Student: What surface does this minibinder cover?

Tutor: It lies across a helical patch and the neighbouring loops and strands of YjaB, a putative N-acetyltransferase from Alphaproteobacteria. All structures and outcomes here are computed rather than measured.

Student: The target sequence is: MMIRRATADDAPACARIVDDWFAATEWMPKGPGRARLERIMRDGFPVRDAWVADDAGTTLGYLSMKAEGDHIFGLYAATPGAGIGKRLLTHVKQGRDRLTLNSHMPNTAAHRFYEREGFRIIDRDVPGDDGVPELVMEWRR

The starting binder, our first template, is: SRPPPKSYDELAKRYAELLARHGIDVSEDDVLRRRLGHLDAVGGYVYRFVYDPAANEVSFTRRPAQ

Predicted complex (target, then binder):
């Protein structure tokens, strides 16, 4: 498994991962759908800090950062519990002393994962414009 | 006040309608790109949206991206 920058060619696999996540996540509003996600990602990946976990040409997950600063915008894995998230996080921790992220409050599996990876909750019950409240989590070296 | 959106398509429409009321014509795809972390600026501007949960309403400010 190799960590590399995302390209526009990664959009179909990443859109499938995110669309499957929306479909399996009953406390979220309906997602944009696979075709729309793919279109959005194809245009976005070339111009932002995003990384994929690639295993022999198969995209296993991705992580996206805000253009500036130390904020993770999204982290998705095709298969939970296979170390994909840890590999992506380890990559973006390099050269940084701090990372932050927002996580949906009902997503308890994500909270446990981030806590194992050294994040702690620094704010909670943050209102979400999608109707789902959020946590703010922080990692410090 | 409005109920929470039932879909991300509806969320994008609400933002596009808000911006259109202020004379700002951006696509719903660009709103979604920004909202989902695939674009930091929309139409050359960085937006800061402020959500009021009591009213279930959104307002914004913006500055040029560069």
């Amino acid at each position: 498994m190799m960590i590399r920058r995302a390209t526009a060619d990664d959009a179909p696999a990443c859109a499938r991962i995110v669309d499957d996540w929306f479909a399996a996540t009953e406390w979220m509003p309906k997602g944009p759908g696979r075709a729309r996600l793919e279109r959005i990602m194809r245009d976005g990946f070339p111009v932002r800090d995003a990384w994929v976990a690639d295993d022999a040409g198969t995209t296993l997950g991705y992580l996206s950062m805000k253009a500036e600063g130390d904020h993770i915008f999204g982290l998705y894995a095709a298969t939970p519990g296979a170390g994909i998230g840890k590999r992506l996080l380890t990559h973006v921790k390099q050269g940084r002393d701090r990372l932050t992220l927002n996580s949906h409050m009902p997503n308890t599996a994500a909270h446990r994962f981030y806590e194992r990876e050294g994040f702690r909750i620094i704010d909670r019950d943050v209102p979400g414009d999608d109707g789902v409240p959020e946590l703010v989590m922080e990692w410090r070296r | 006040s409005r109920p929470p959106p039932k879909s991300y398509d509806e969320l994008a429409k609400r933002y596009a309608e808000l911006l259109a009321r202020h004379g700002i014509d951006v696509s719903e795809d660009d709103v979604l790109r920004r909202r989902l972390g695939h674009l930091d600026a929309v139409g050359g501007y960085v937006y800061r949206f402020v959500y009021d949960p009591a009213a279930n309403e959104v307002s914004f400010t913006r500055r040029p991206a560069q």

Binder loop residues Pro4 and Pro53 touch target Gly131 and Pro127, respectively. Does P4A/P53F leave predicted binding increased, decreased or unchanged?

Tutor: Decreased. Ala4 has no lasting contact, and Phe53 only grazes Gly131. The rigid prolines may help position their loops.

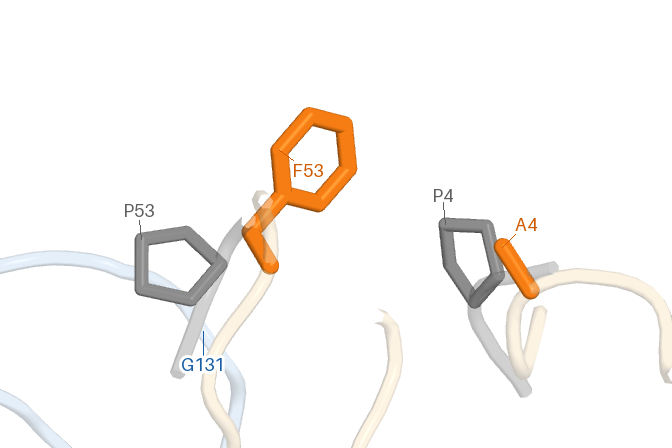
P4A/P53F near target Gly131, with the old binder overlaid on the new pose, old side chains gray, new ones orange and target residues blue. Here and below, any dashes link polar atoms that lie close in one sampled model; the text goes by what most predictions agree on, which may be fewer bonds.

Student: Binder Tyr8 nestles against target Phe22, Met28 and Pro32 and hydrogen-bonds to Asp130, while binder Leu36 brushes target Leu37 and Ile40. Does Y8N/L36V lose affinity?

Tutor: Yes, a large loss is predicted, and no reliable pose emerges. The smaller side chains probably leave hydrophobic surface uncovered.

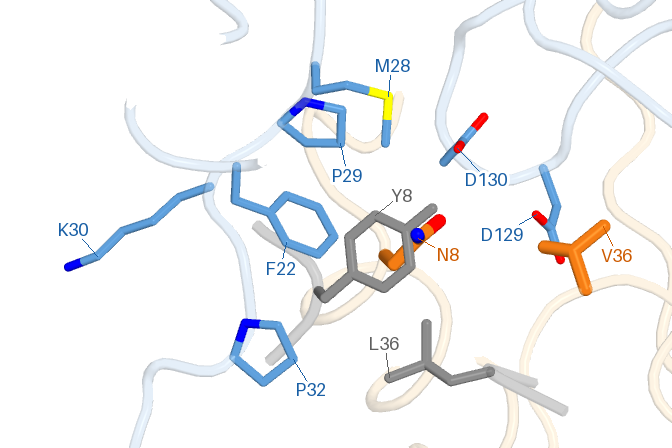
Y8N/L36V overlaid on the template's pose, near target Phe22, Met28, Pro32 and Asp130.

Student: L32F/L36P changes Leu36 along with Leu32, which rests on target Arg36 and Ile40. What's the verdict?

Tutor: Unfavourable, with far weaker predicted binding and no dependable pose. Proline may disrupt the binder's second helix, or phenylalanine may crowd the interface.

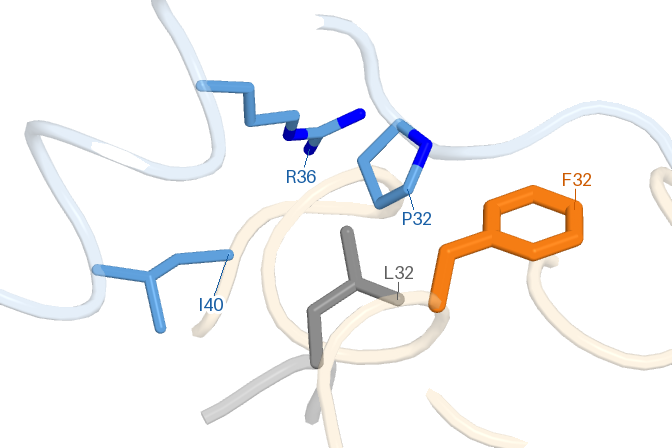
L32F overlaid on the template's pose, near target Pro32, Arg36 and Ile40.

Student: Could L32G/Y51E boost binding? Besides Leu32, it replaces Tyr51, a strand residue lying along target Pro127 to Asp129.

Tutor: No, predicted binding falls sharply, leaving the pose uncertain. Glycine removes a packing side chain, and glutamate may be repelled by that acidic target loop.

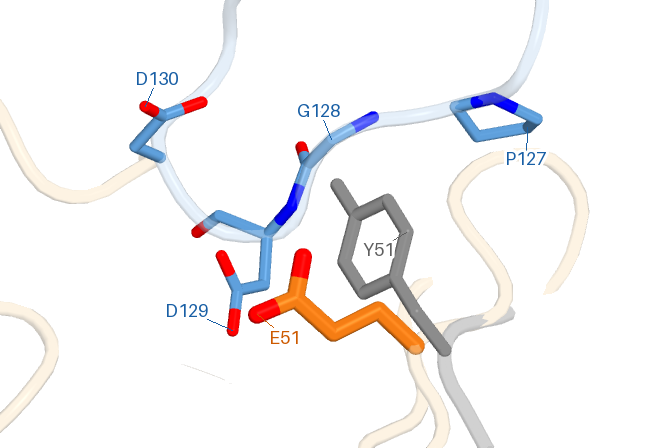
Y51E overlaid on the template's pose, beside target Pro127 to Asp130.

Student: Asp29, in the binder's second helix, forms salt bridges with target Arg36 and Arg39. How would you classify binding after D29E?

Tutor: Increased, by prediction, so this becomes the template. Both bridges persist, and binder Leu36 settles onto target Leu37. The longer side chain may let the helix sit better.

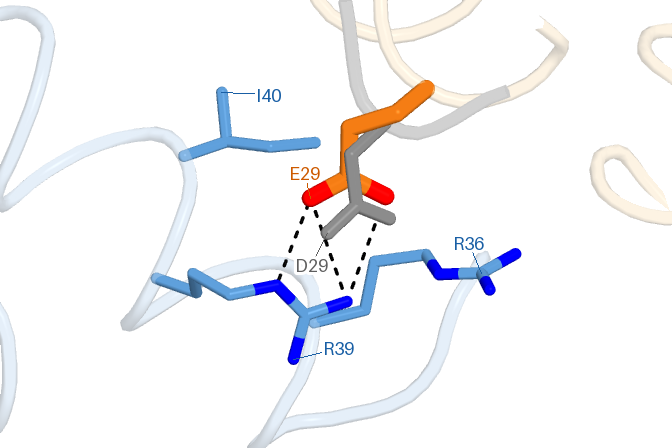
D29E with target Arg36, Arg39 and Ile40.

Student: Binder Leu11, in the first helix, now touches target Asp130, and Leu36 touches target Leu37 and Ile40. Does L11Y/L36G lose affinity?

Tutor: Yes, predicted affinity drops greatly, with no convincing pose. Glycine may cost packing and helix stability, and tyrosine may be too bulky.

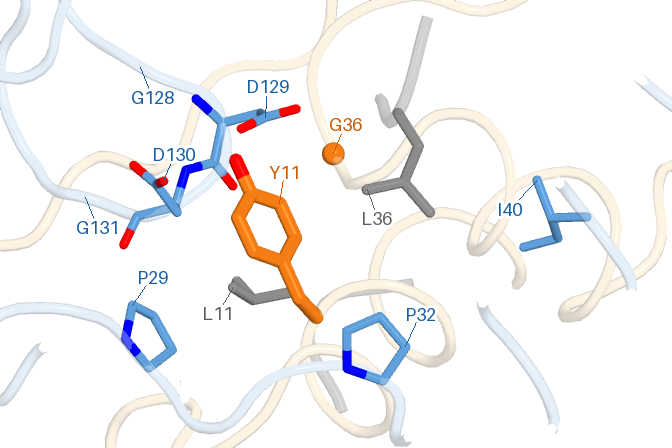
L11Y/L36G overlaid on the template's pose, near target Pro32, Ile40 and Asp130.

Student: Binder loop residue Asp40 pairs with target Arg48 and hydrogen-bonds to the Ala67 backbone, while binder Val50 touches target Pro127. What's the verdict on D40S/V50A?

Tutor: Unfavourable, with weaker predicted binding. Ser40 only skims Ala67, and Ala50 the Pro127 loop, so the shorter side chains probably lack reach.

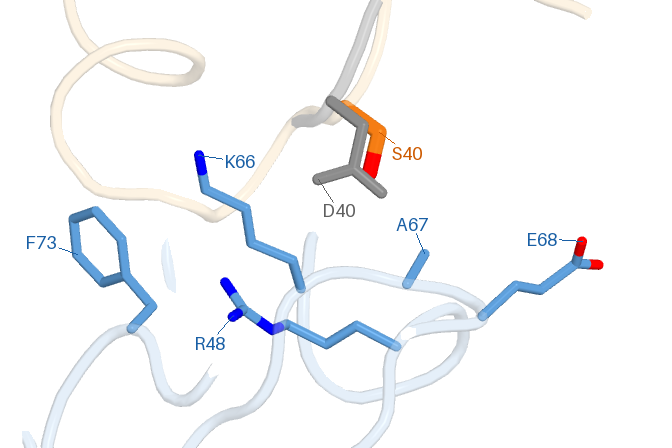
D40S with target Arg48, Lys66 and Ala67.

Student: Binder loop residue Leu39 grazes target Arg48, and Tyr51 now sits on target Asp130 and Gly131, with a backbone hydrogen bond to Gly128. Could L39E/Y51W strengthen binding?

Tutor: No, it is expected to weaken greatly. Glu39 pairs with target Lys66 and Trp51 keeps the backbone bond, but the binder shifts and loses contacts with target Ile40 and Arg48, which may outweigh the new bridge.

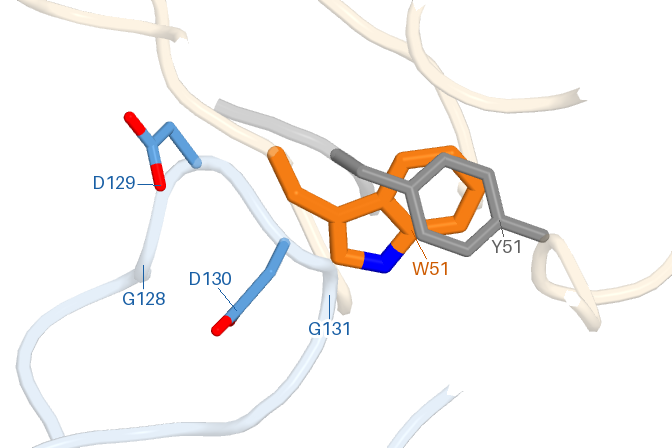
Y51W beside target Gly128 to Gly131.

Student: Binder loop residue His38 covers target Ile40, Met41, Gly44 and Phe45. Is binding increased, decreased or unchanged by H38G?

Tutor: About unchanged in the prediction, so the template stays. The Gly38 backbone hydrogen-bonds to target Arg48, while binder Asp40 loses its bridge there. New polar contacts may offset the losses.

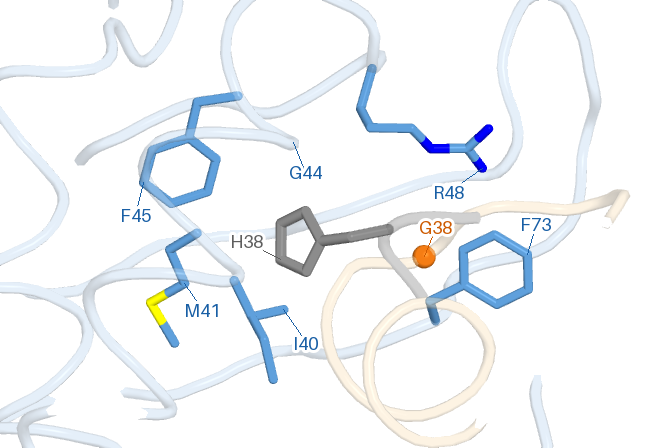
H38G with target Ile40, Met41, Phe45 and Arg48.

Student: L39E/R48L replaces Leu39 and the binder's own Arg48, a strand residue hydrogen-bonded to the target's Pro127 backbone. Does this mutant lose affinity?

Tutor: Yes, the predicted loss is large. Leu48 makes no stable contact, Glu39 again pairs with target Lys66, and His38 leaves target Met41 and Phe45. Glu39 may pull its loop out of place, though neither mutant carrying it isolates it.

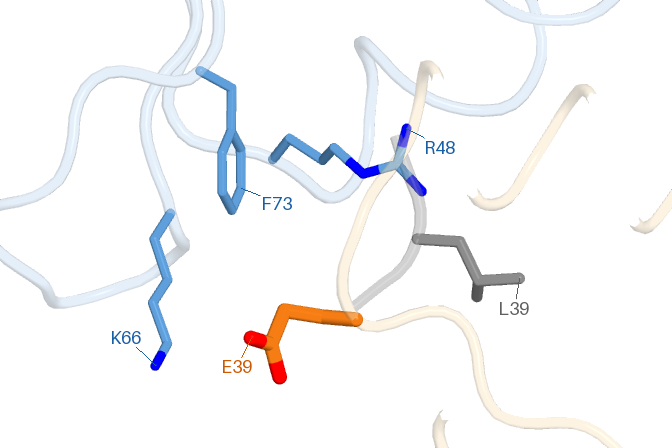
L39E with target Arg48, Lys66 and Phe73.

Student: Tyr8 hydrogen-bonds to target Asp130, and Arg33, in the binder's second helix, touches target Ile40 and pairs with Asp43. What's the verdict on Y8F/R33W?

Tutor: Unfavourable: modelled binding weakens. Both new rings pack, but those polar links vanish and His38 loses some packing. Any of these could contribute.

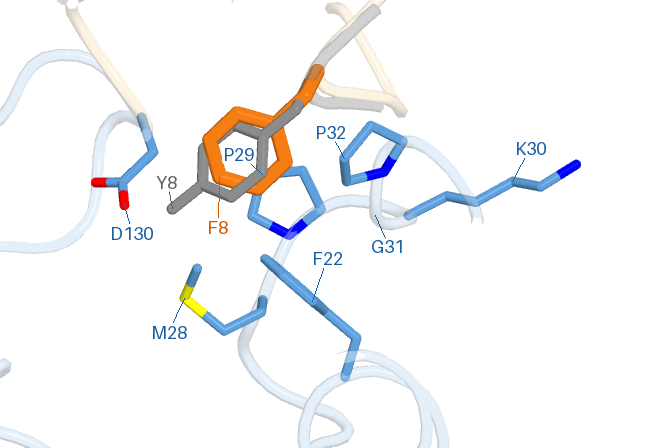
Y8F with target Phe22, Met28, Pro32 and Asp130.

Student: Could R33H/R35M boost affinity? It replaces Arg33 and its helix neighbour Arg35, which forms a salt bridge with target Asp129.

Tutor: Yes, predicted binding improves, making this the template. His33 lies against target Ile40 and Asp43, Met35 against Asp129, and Leu36 reaches target Phe22. Packing may compensate for the lost salt bridges, though neither mutation can be credited alone.

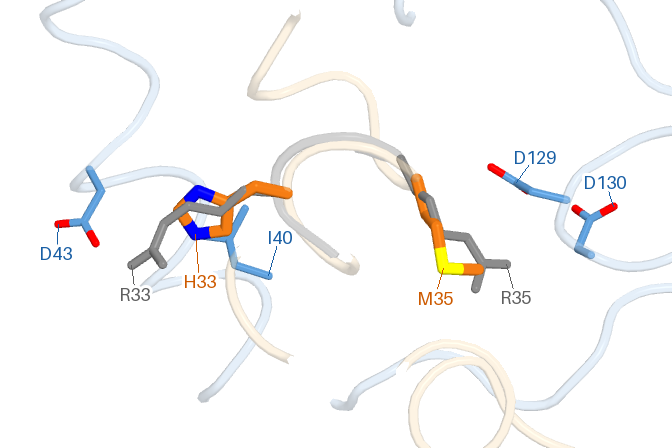
R33H/R35M with target Ile40, Asp43, Asp129 and Asp130.

Student: Binder loop residue Ser7 touches target Lys30, Glu29 bridges target Arg36 and Arg39, and Met35 touches target Asp129. Classify binding after S7R/E29I/M35H.

Tutor: Greatly decreased, by prediction. Arg7 only brushes the target, Ile29 rests on Arg39 without salt bridges, and His35 hydrogen-bonds to Asp129. Binder Tyr8 loses several contacts, so disturbed packing there may be partly responsible.

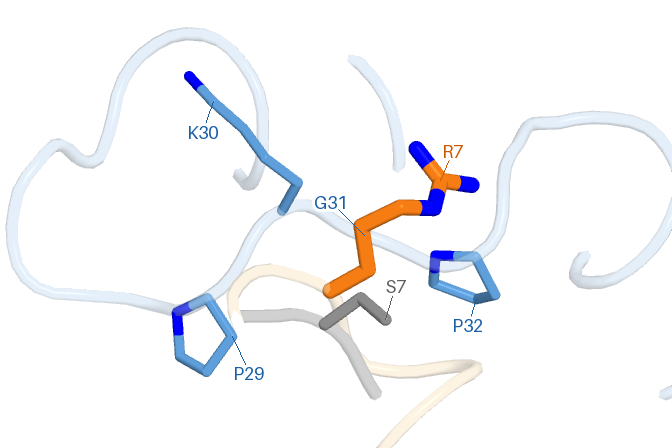
S7R beside target Pro29 to Pro32.

Student: Arg34, in the binder's second helix, grazes target Phe73, while binder loop residues Ala41 and Gly43 have no lasting contact. Does R34L/A41S/G43N lose affinity?

Tutor: No, it gains predicted affinity and becomes the template. None of the new residues holds the target, so direct contacts don't explain it. The effect may be indirect: His33 gains a hydrogen bond to target Asp43, and Asp40 regains its bonds to target Arg48 and Ala67.

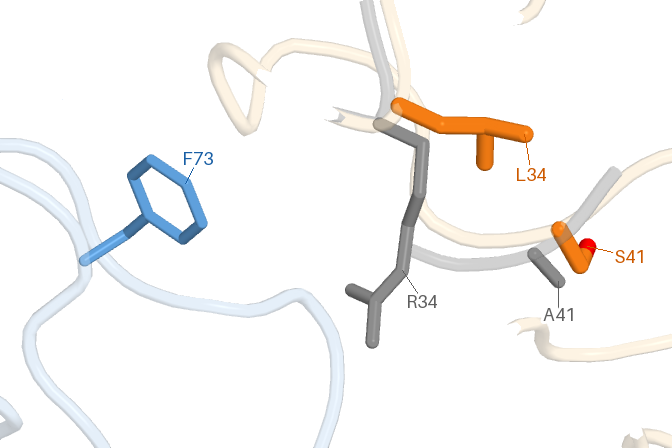
R34L/A41S with target Phe73.

Student: In this template, His38 touches target Ile40, Met41 and Phe45. What's the verdict on H38G here?

Tutor: Neutral. Predicted binding is about the same, and His38 stays. Gly38 makes only glancing contacts, but Leu36 trades target Leu37 for Pro32 and Ile40, perhaps compensating.

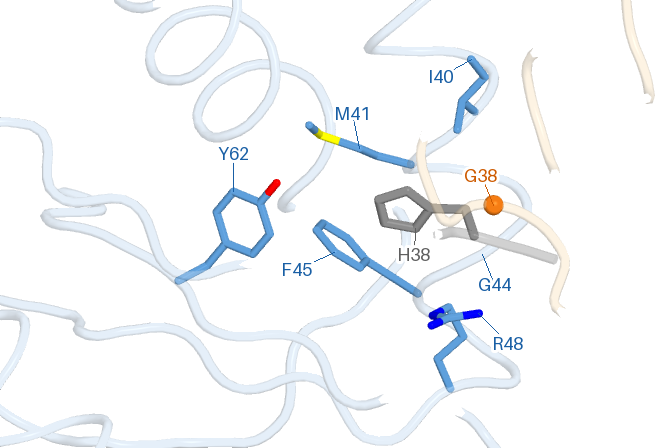
H38G with target Ile40, Met41, Gly44, Phe45 and Arg48.

Student: Tyr8 still sits by target Phe22 and bonds to Asp130, and Glu29 still bridges target Arg36 and Arg39. Could Y8W/E29K boost binding?

Tutor: No, it is expected to stay level, so the template stands. Trp8 keeps the packing and the backbone bond to target Lys30, but not the Asp130 bond. Lys29 loses both bridges and only grazes target Asp43. The larger ring may compensate, or the bridges may matter little.

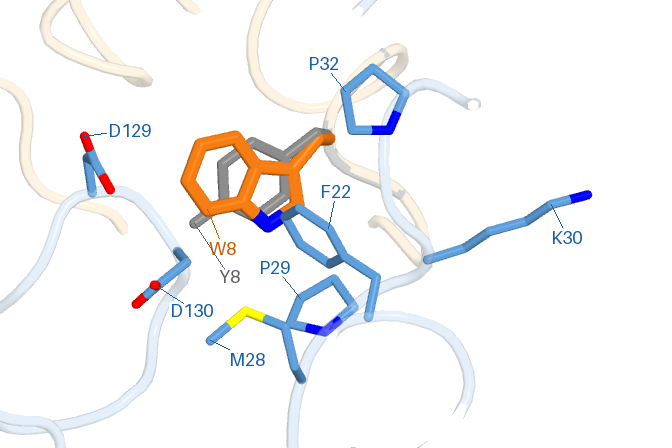
Y8W with target Phe22, Met28, Pro32 and Asp130.

Student: Which design comes out best?

Tutor: The one carrying D29E/R33H/R34L/R35M/A41S/G43N, predicted to bind far better than the start, with a confidently modelled interface. Its sequence is: SRPPPKSYDELAKRYAELLARHGIDVSEEDVLHLMLGHLDSVNGYVYRFVYDPAANEVSFTRRPAQ

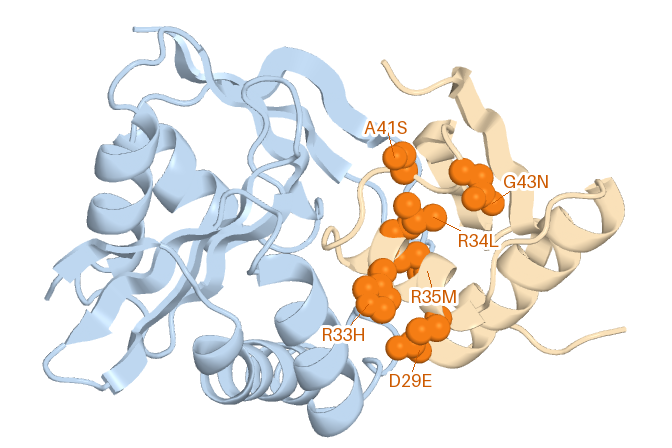
The final complex, with the target pale blue, the binder pale orange and side chains that differ from the start as orange spheres.

Student: So what does this target want from a binder?

Tutor: The predictions favor an aromatic ring at binder position 8 against target Phe22, Met28 and Pro32, and leucines at 32 and 36 against the target helix. Binder Arg48, Val50 and Tyr51 line the target loop from Pro127 to Gly131, and Asp40 reaches target Arg48 and Ala67. Most of this evidence comes from combined mutations, so individual roles are inferred.

Glutamate is favored over aspartate at 29, although lysine is tolerated alongside Trp8. His33 and Met35 are favored together over arginines, as is the trio of Leu34, Ser41 and Asn43, while position 38 accepts histidine or glycine.

The predictions argue against shrinking side chains at 8, 32 or 36, putting glycine or proline at those helical leucines, or placing glutamate at 39 or 51. A new salt bridge seems a poor trade when packing around it is lost.